# A minibinder against a DUF72 domain-containing protein

Our target was a DUF72 domain-containing protein from a candidate division NC10 bacterium: MKPGGWFQYYARFFDTVEINNTFYRLPNPEVFVRWRKNAPTGFRYSLKASRFITHVKRLLEPERTTGEFLRRAAGMQQTLGPILFQMPPSGRANPARLQHFLEYLTRQKILPTLQAVFEFREPSWLSPDVLTVLEKFNAALCLADWPEVPVEGPITASFVYLRRHGPGSLYAGSYSRAALRREAARIQAWLAEGRSVYIYFNNDANANAVANALTLKELLA

We began with this 91-residue minibinder: SDDDDEDAIFFFFLLLINFLADVESQGEPLSREDLKAFIRELKEYLPEVNVFRDNRELYRAQLRRYYKDFMGEDIDEDLADLVEEVFYEVD

Co-folded model of the target and the binder:
């Protein structure tokens, strides 16, 4: 399990990044190994799972659709952080399919500590049945401020995963210091409960994502 | 401190290349203004990249090296030209 590292301690550098281009294409295996070898001690990469897995196959046929992704990601070893399964805004919830997919993931011995995260953009996925499945497998419900389906709870896993897509405007805008102070307080409470916390900013217009992430680090110091 | 310099250069290129890859993957044209803002913020966060201030050739070599390491392919030279131009435009 990732220690609560950069959120518990003031560190000069970020200790995690979310890699999103793996959604669009799966790099050759040697790329994952190079990510590992280039990373400083303690650094973790979160990976966005392939669009093929989440959007084309919608978690069906995991042996065929997901095995190669996991095999290549395993080359990252200790630098592999959570894998984000961001589900499409279309298609209704299917708790049984989600459970079957999570059962598949737990059988993958090459990644015995896999941290799975699900971001839902269709409201029917936020049902008690889905939440129960997530809790059963220690899979995280992604807390995201996606405009149509904002999610701020509940916590379903021993770790917390947050995505910040922009205040009021998708991929844009800057989070106020007051908003980031509220984030910091929530993060500190979760860390005090013994949970690891991952938070990523996607509001890249005008460099707001980097600036907001740095302000949050300062507030958590 | 020498470890901080090496880590800072790693983070600069990791964050830059991740930004470039995200833009390409979304199919949107890379905005020069967004790239300028991004590099300006990175330089403030990682002032150790001032080691490149008077050495364009070293910057270009490191950009090519890190891009190949992170993406598994050589950077397009027109893209490398743009990224380099912007890096040296921004104080």
């Amino acid at each position: 399990m990732k220690p609560g590292g950069w959120f518990q301690y003031y560190a000069r550098f970020f200790d995690t990044v979310e890699i999103n281009n793996t959604f669009y294409r799966l790099p050759n295996p040697e790329v994952f190994v190079r990510w590992r070898k280039n990373a400083p001690t303690g650094f973790r990469y979160s990976l966005k799972a392939s669009r093929f897995i989440t959007h084309v196959k919608r978690l069906l046929e995991p042996e065929r659709t997901t095995g190669e992704f996991l095999r290549r990601a395993a080359g990252m070893q200790q630098t592999l952080g959570p894998i984000l399964f961001q589900m499409p805004p279309s298609g209704r919830a299917n708790p049984a399919r989600l459970q079957h997919f999570l059962e598949y993931l737990t059988r993958q011995k090459i990644l015995p500590t896999l941290q799975a995260v699900f971001e839902f953009r269709e409201p029917s996925w936020l049902s008690p049945d889905v939440l129960t499945v997530l809790e059963k497998f220690n899979a995280a419900l992604c807390l995201a401020d996606w405009p149509e389906v904002p999610v701020e709870g509940p916590i379903t896993a021993s770790f917390v995963y947050l995505r910040r897509h922009g205040p009021g405007s998708l991929y844009a805008g800057s989070y106020s210091r007051a908003a980031l102070r509220r984030e910091a307080a929530r993060i500190q409470a979760w860390l005090a409960e013994g949970r690891s916390v991952y938070i990523y900013f996607n509001n890249d217009a005008n460099a707001n994502a980097v600036a907001n992430a740095l302000t949050l680090k300062e507030l958590l110091a | 401190s020498d470890d901080d310099d090496e880590d800072a250069i790693f983070f600069f290129f990791l964050l830059l290349i991740n930004f470039l890859a995200d833009v390409e993957s979304q199919g949107e044209p890379l905005s020069r203004e967004d790239l300028k803002a991004f590099i300006r913020e990175l330089k403030e966060y990682l002032p150790e990249v001032n080691v490149f201030r008077d050495n364009r050739e070293l910057y270009r070599a490191q950009l090519r090296r890190y891009y190949k390491d992170f993406m598994g392919e050589d950077i397009d030279e027109d893209l490398a030209d743009l990224v380099e131009e912007v890096f040296y435009e921004v104080d």

The site spanned a largely hydrophobic patch of the target around Phe14, Val17, Phe43 and Tyr45, a helix carrying Arg34, Trp35 and Asn38, and a stretch from Asp204 to Leu214. The binder met it mainly with helices 1, 2 and 4.

Every structure and every verdict on binding here was computed, and none was measured. At each step a script mutated the best design so far, which I will call the incumbent.

## The binder's first two helices

We started with F10W/S25G/Y45F. The binder's Phe10 lay against the target's Asn38, Ala39 and Pro40, and Ser25 against its Tyr24. The binder's Tyr45 hydrogen-bonded to the target at Arg12 and Phe14 and contacted its Phe13 and Leu214.

Following these mutations, the complex showed essentially unchanged predicted binding, so the starting design stayed. Trp10 also reached the target's Phe43, while Gly25 nearly lost contact and Phe45 lacked the hydroxyl's hydrogen bonds. Gains and losses may have cancelled.

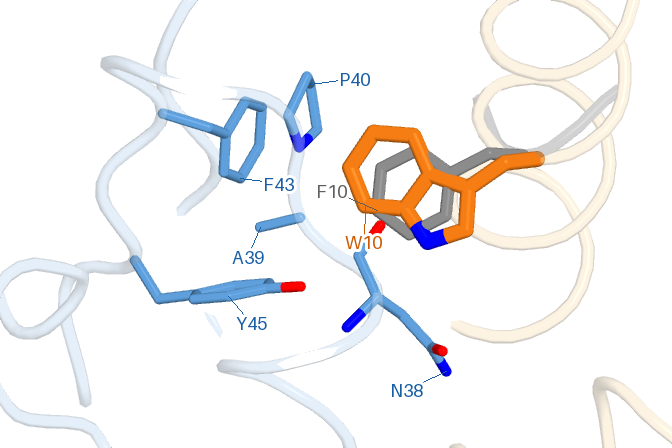
F10W near the target's Asn38, Pro40 and Phe43, with the old side chain gray, the new one orange and target residues blue. These views use one predicted model apiece and draw its polar contacts as dashes; the description keeps to bonds found in a majority of the models.

Next came N18D/S25E. The binder's Asn18 hydrogen-bonded to the backbone of the target's Glu18, and Ser25 touched its Tyr24.

Predicted binding dropped, and we discarded the pair. Glu25 kept its contact, but Asp18 lost the hydrogen bond and only grazed the target's Asn20. An aspartate side chain cannot normally donate a hydrogen bond, which may explain part of the loss.

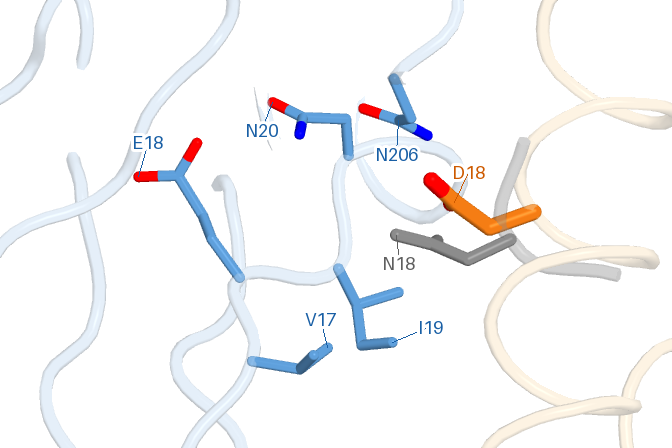
N18D beside the target's Glu18, Ile19 and Asn20.

Then N18S/Y45F altered two hydrogen-bonding residues: the binder's Asn18, at the target's Glu18, and Tyr45, at its Arg12 and Phe14.

The variant looked like a far worse binder in the prediction, and it could not be placed reliably on the target. Y45F had been tolerated in the first step, so suspicion fell on the short serine, or on the combination.

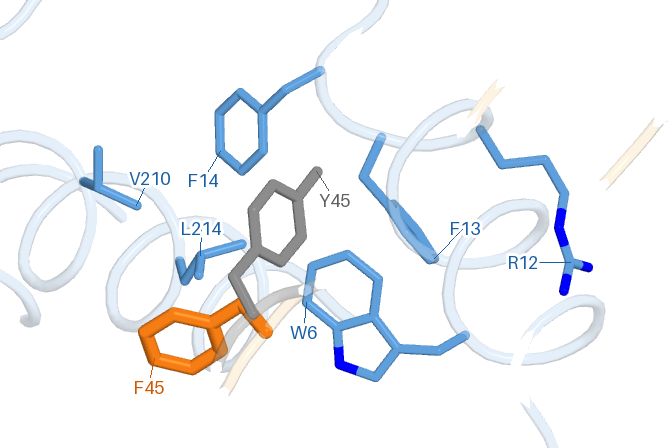
Y45F near the target's Arg12, Phe13, Phe14 and Leu214.

## Helix 2 and the stretch from Asp204 to Leu214

E41A/Y45A trimmed two side chains of helix 2. Glu41 had rested on the target's Ala207, Val210 and Ala211, and Tyr45 lay between its Phe14 and Leu214.

The complex showed about the same predicted binding, and the incumbent stayed. Both alanines made only glancing contact. Apparently these large side chains together contributed little on balance, despite all they touched.

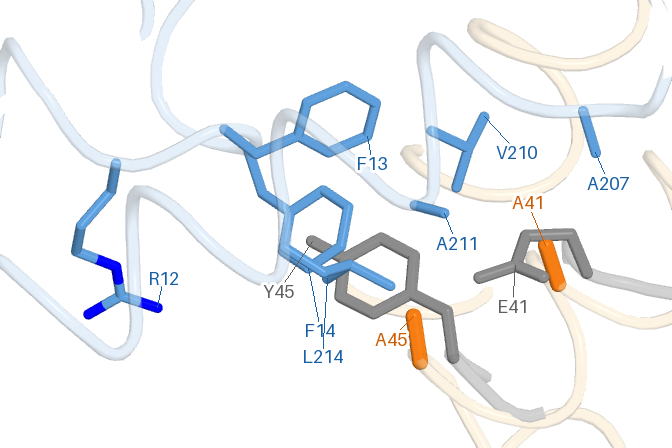
Y45A and E41A facing the target's Phe14, Ala207, Val210 and Leu214.

F19Y/E41A followed. The binder's Phe19 sat against the target's Asp204, and Glu41 on the nonpolar surface around its Val210.

Computed binding rose, and this became the incumbent. Tyr19 stayed on Asp204, while Ala41 just brushed the target's Ala207. Removing a charge from a hydrophobic surface may have helped, as might offering an aspartate a more polar ring. Neither mutation was tested alone.

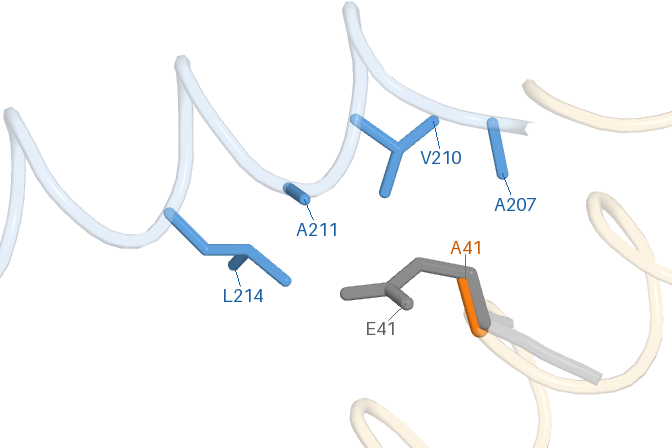
E41A opposite the target's Ala207, Val210 and Ala211.

The next step was D34Q/F38Y. The binder's Asp34 hardly reached the target's Ala205 and Asn206, and Phe38 lay on its Val210.

This variant was predicted to bind better than the incumbent, and replaced it. Gln34 settled against both loop residues and hydrogen-bonded to the backbone and side chain of Asn206. Tyr38 covered the target's Ala207 as well as Val210. Glutamine is longer than aspartate and can both donate and accept hydrogen bonds, which plausibly suited this loop, though the tyrosine may share the credit.

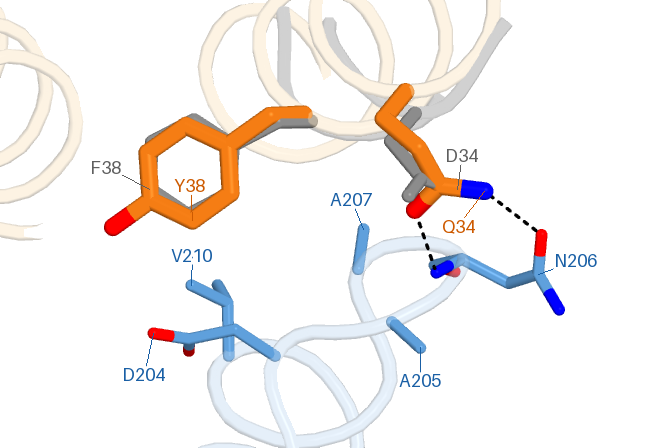
F38Y and D34Q along the target's Ala205, Asn206, Ala207 and Val210.

## Along helix 1, from Tyr24 to Phe14 of the target

In S25P/Q26M/L42F, the binder's Ser25 had touched the target's Tyr24, Gln26 had no lasting partner, and Leu42 met the target's Val210.

The complex showed impaired predicted binding, so we kept the incumbent. Pro25 and Phe42 retained the old contacts and Met26 grazed Tyr24, but the binder's Tyr19 left the target's Asp204. Proline lacks the backbone NH that a helix relies on, so it may have disturbed helix 1.

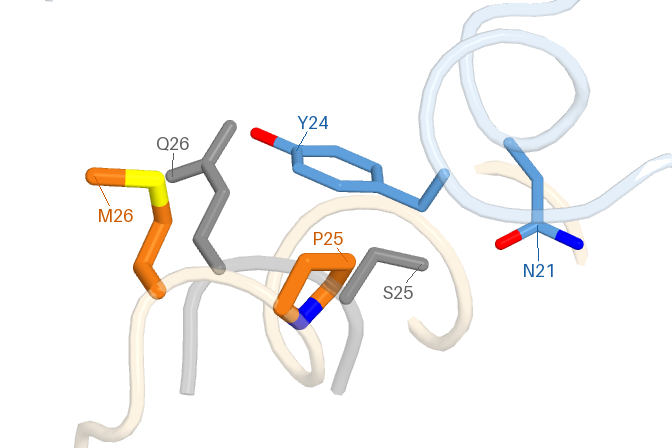
S25P and Q26M near the target's Asn21 and Tyr24.

Then came F11R/N18M/Y45A. The binder's Phe11 contacted the target's Phe14, Pro40 and Phe43, and Asn18 bonded to the backbone of its Glu18. The binder's Tyr45 by now simply lay against the target's Phe14 and Leu214.

Predicted binding rose, and all three mutations were carried forward. Arg11 lay along the target's Phe14 and hydrogen-bonded to its backbone, Met18 rested on its Ile19, and Ala45 kept the tyrosine's partners. The binder's Phe10 also gained the target's Phe43, and Ala41 its Val210.

Arginine offers a nonpolar stem with a hydrogen-bonding tip, and methionine a flexible hydrophobic surface. Either could have helped, and the small alanine may have let helix 2 sit closer.

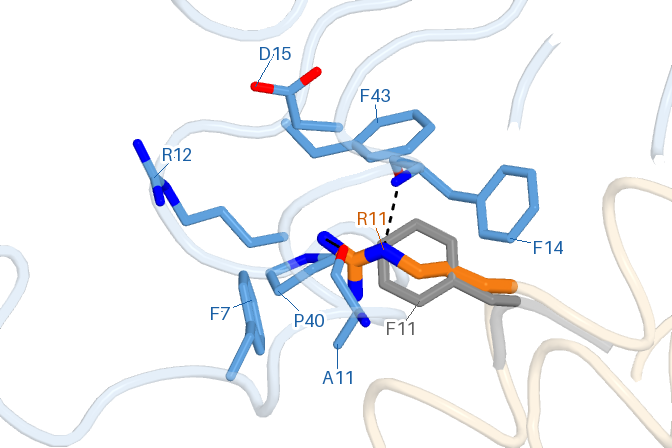
F11R near the target's Phe14, Pro40 and Phe43.

L15F/L46M changed two binder leucines that both touched the target's Phe14.

The variant looked neither better nor worse in the prediction, and was not kept. The binder shifted on the target, with Phe15 meeting the target's Val17 and Met46 finding no regular partner. This seemed to exchange one arrangement for a comparable one.

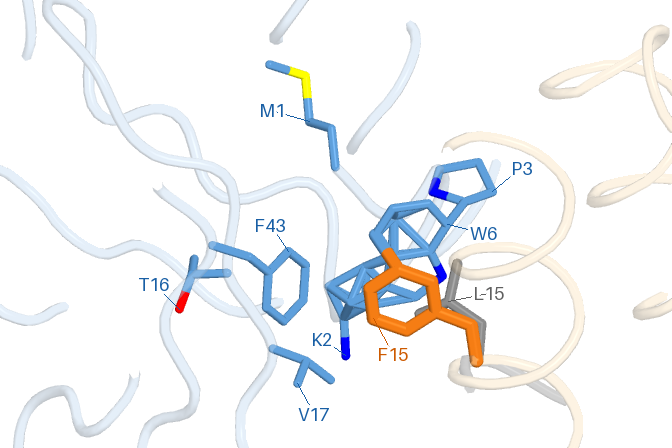
L15F near the target's Trp6, Val17 and Phe43.

## Around the target's Asn38 and Ile19

F10W/Q34R took on the binder's Phe10, which spanned the target's Asn38 to Pro40 and Phe43, and Gln34, which bonded to its Asn206.

The complex showed severely impaired predicted binding. Trp10 added a hydrogen bond to the backbone of Asn38 and reached the target's Tyr45, but Arg34 found no stable contact. The binder's Arg65 and Asp69 lost their bonds to Asn38, and its Phe70 stopped resting on the target's Trp35. The larger ring may have displaced helix 4, although the lost glutamine could also have mattered.

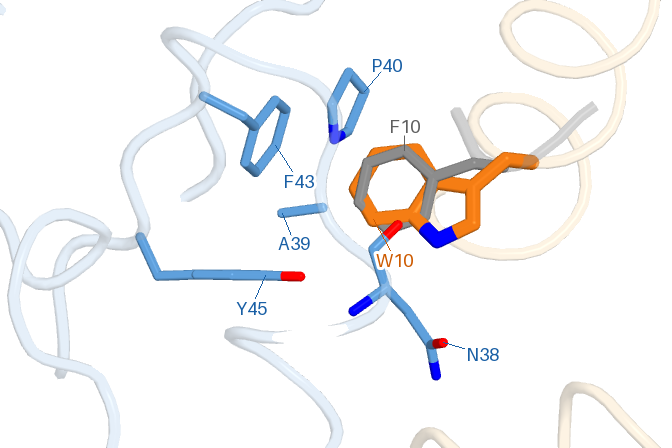
F10W among the target's Asn38, Pro40, Phe43 and Tyr45.

Next was L14R/Q34F/D69W. The binder's Leu14 nestled among the target's Val17, Phe43 and Tyr45, and Gln34 bonded to its Asn206. Asp69 touched the target's Arg34 and bonded to its Asn38.

Computed binding fell steeply, and no dependable binding mode emerged. Putting a charge into a hydrophobic patch was a likely cause, but two polar contacts had been exchanged for bulky rings at the same time.

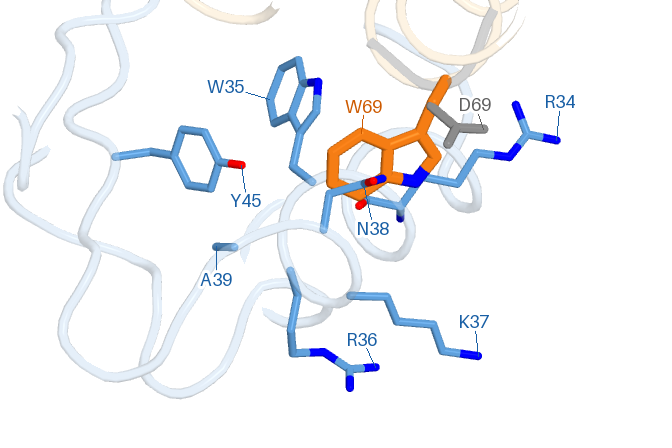
D69W near the target's Arg34, Trp35 and Asn38, with the variant laid onto the earlier design's pose.

With A45Q/F70L, we changed the binder's Ala45, against the target's Phe14 and Leu214, and Phe70, against its Trp35 and Asn38.

The variant was predicted to be a much worse binder. Gln45 kept the same neighbours. Leu70 held on to Trp35 but lost Asn38, and the binder's Phe10 left the target's Phe43. Perhaps an amide suited those hydrophobic neighbours poorly, or leucine could not replace a flat ring against tryptophan.

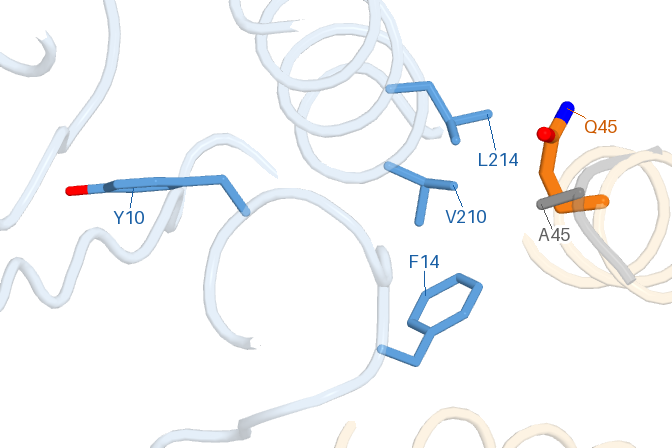
A45Q beside the target's Phe14, Val210 and Leu214.

E44D/G72L/E73L came next. The binder's Glu44 had no consistent partner, Gly72 skimmed the target's Val31 and Arg34, and Glu73 formed a salt bridge with its Arg25.

The complex showed greatly impaired predicted binding. Leu72 reached the target's Glu30 and Val31, but Asp44 and Leu73 made no lasting contact. The salt bridge was gone, as were helix 4's contacts with the target's Asn38. Replacing a flexible loop glycine may have moved that helix.

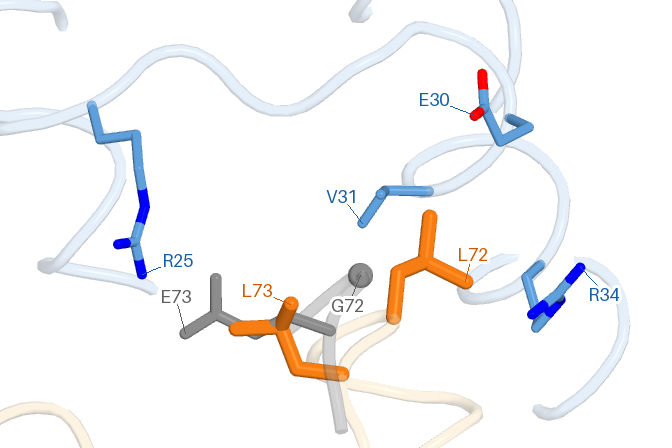
G72L and E73L near the target's Arg25, Glu30, Val31 and Arg34.

In M18K/S25Y, the binder's Met18 had lain on the target's Ile19, and Ser25 on its Tyr24.

Predicted binding dropped sharply, with no trustworthy placement of the binder. Lysine would bring a charge to a hydrophobic contact not far from the target's Arg25, and tyrosine might have been too bulky. Without a reliable structure, both remained guesses.

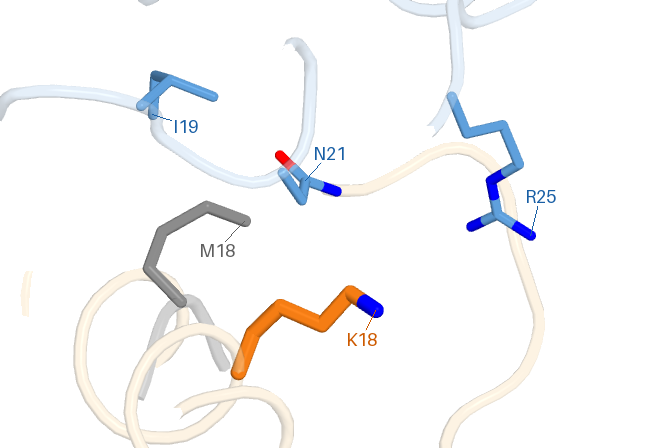
M18K near the target's Ile19, Asn21 and Arg25, with the variant laid onto the earlier design's pose.

F10W/R65L changed two binder residues that met the target's Asn38: Phe10 by close contact, and Arg65 by a hydrogen bond.

This variant also looked far worse in the prediction. Trp10 again bonded to the backbone of Asn38 and reached the target's Tyr45, while Leu65 and the binder's Phe70 were out of contact with Asn38. Tryptophan had been tolerated in the starting design, so any harm it did probably depended on its surroundings.

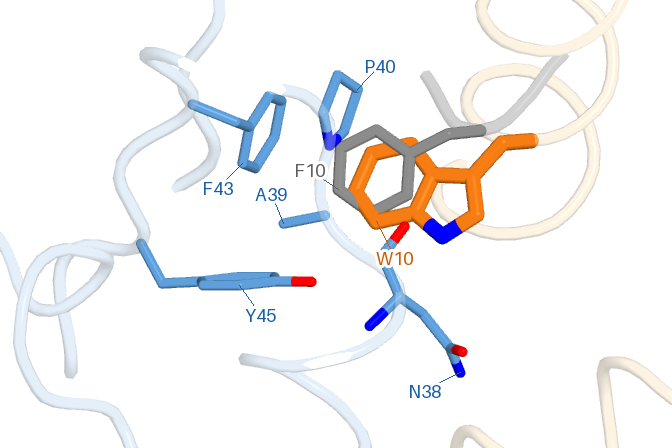
F10W beside the target's Asn38, Ala39, Phe43 and Tyr45.

Then we tried M18V/R65E/D69S. The binder's Met18 contacted the target's Ile19, Arg65 and Asp69 both bonded to its Asn38, and Asp69 also touched its Arg34.

The complex showed much weaker predicted binding. Val18 scarcely reached the target, Glu65 had no steady partner, and Ser69 kept only the hydrogen bond. The binder's Phe70 again lost Asn38. Shorter side chains seemed to have loosened both regions at once.

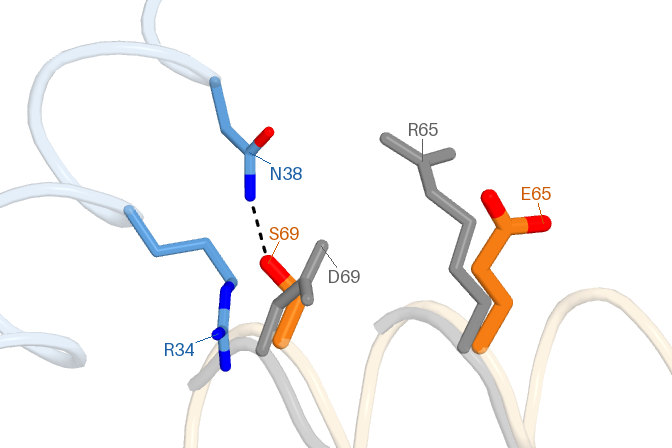
D69S and R65E facing the target's Arg34 and Asn38.

## The edges at Asn206 and Arg34 of the target

A37V/K68V altered the binder's Ala37, which rested on the target's Asn206, and Lys68, which only brushed its Arg34.

Computed binding stayed roughly level, and the incumbent remained. Both valines kept the old contacts. The binder's Gln34 lost its hydrogen bonds to Asn206, while Asp69 gained closer contact with the target's Asn38. Those glutamine bonds were apparently not indispensable.

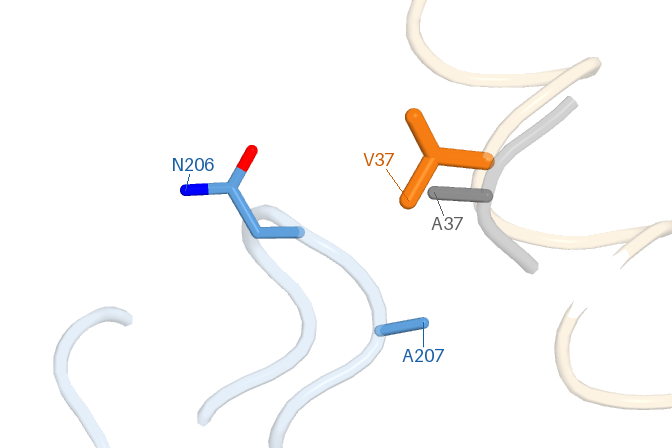
A37V beside the target's Asn206 and Ala207.

## What the target wants

The best design overall came from the eighth step and carried F11R/N18M/F19Y/D34Q/F38Y/E41A/Y45A: SDDDDEDAIFRFFLLLIMYLADVESQGEPLSREQLKAYIRALKEALPEVNVFRDNRELYRAQLRRYYKDFMGEDIDEDLADLVEEVFYEVD

It was predicted to bind far better than the starting design, with a confidently modelled interface.

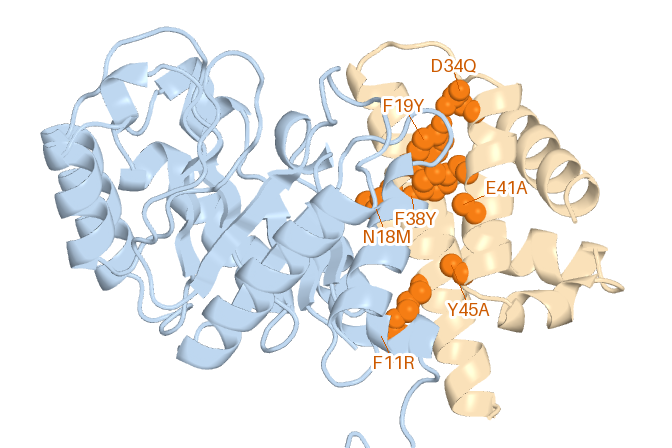
The final complex, with the target pale blue, the binder pale orange and the side chains that differ from the start as orange spheres.

Because the mutations always came in groups, these preferences are inferences. On helix 1, the predictions favored Phe10 and Leu14 against the target's Phe43 patch, Arg11 reaching the backbone of its Phe14, and a long, uncharged Met18 on its Ile19.

On helix 2, they favored alanines at 41 and 45 facing the target's Val210 and Leu214, tyrosine at 38 over its Ala207, and an amide at 34 beside its Asn206. Further along the binder, they favored keeping Arg65 and Asp69 bonded to the target's Asn38, Phe70 on its Trp35, and Glu73 paired with its Arg25.

The predictions went against variants with a charge at binder position 14 or 18, a short side chain at 18, or proline at 25. Every variant that weakened the hold on the target's Asn38 also fared badly, even when it added contacts elsewhere.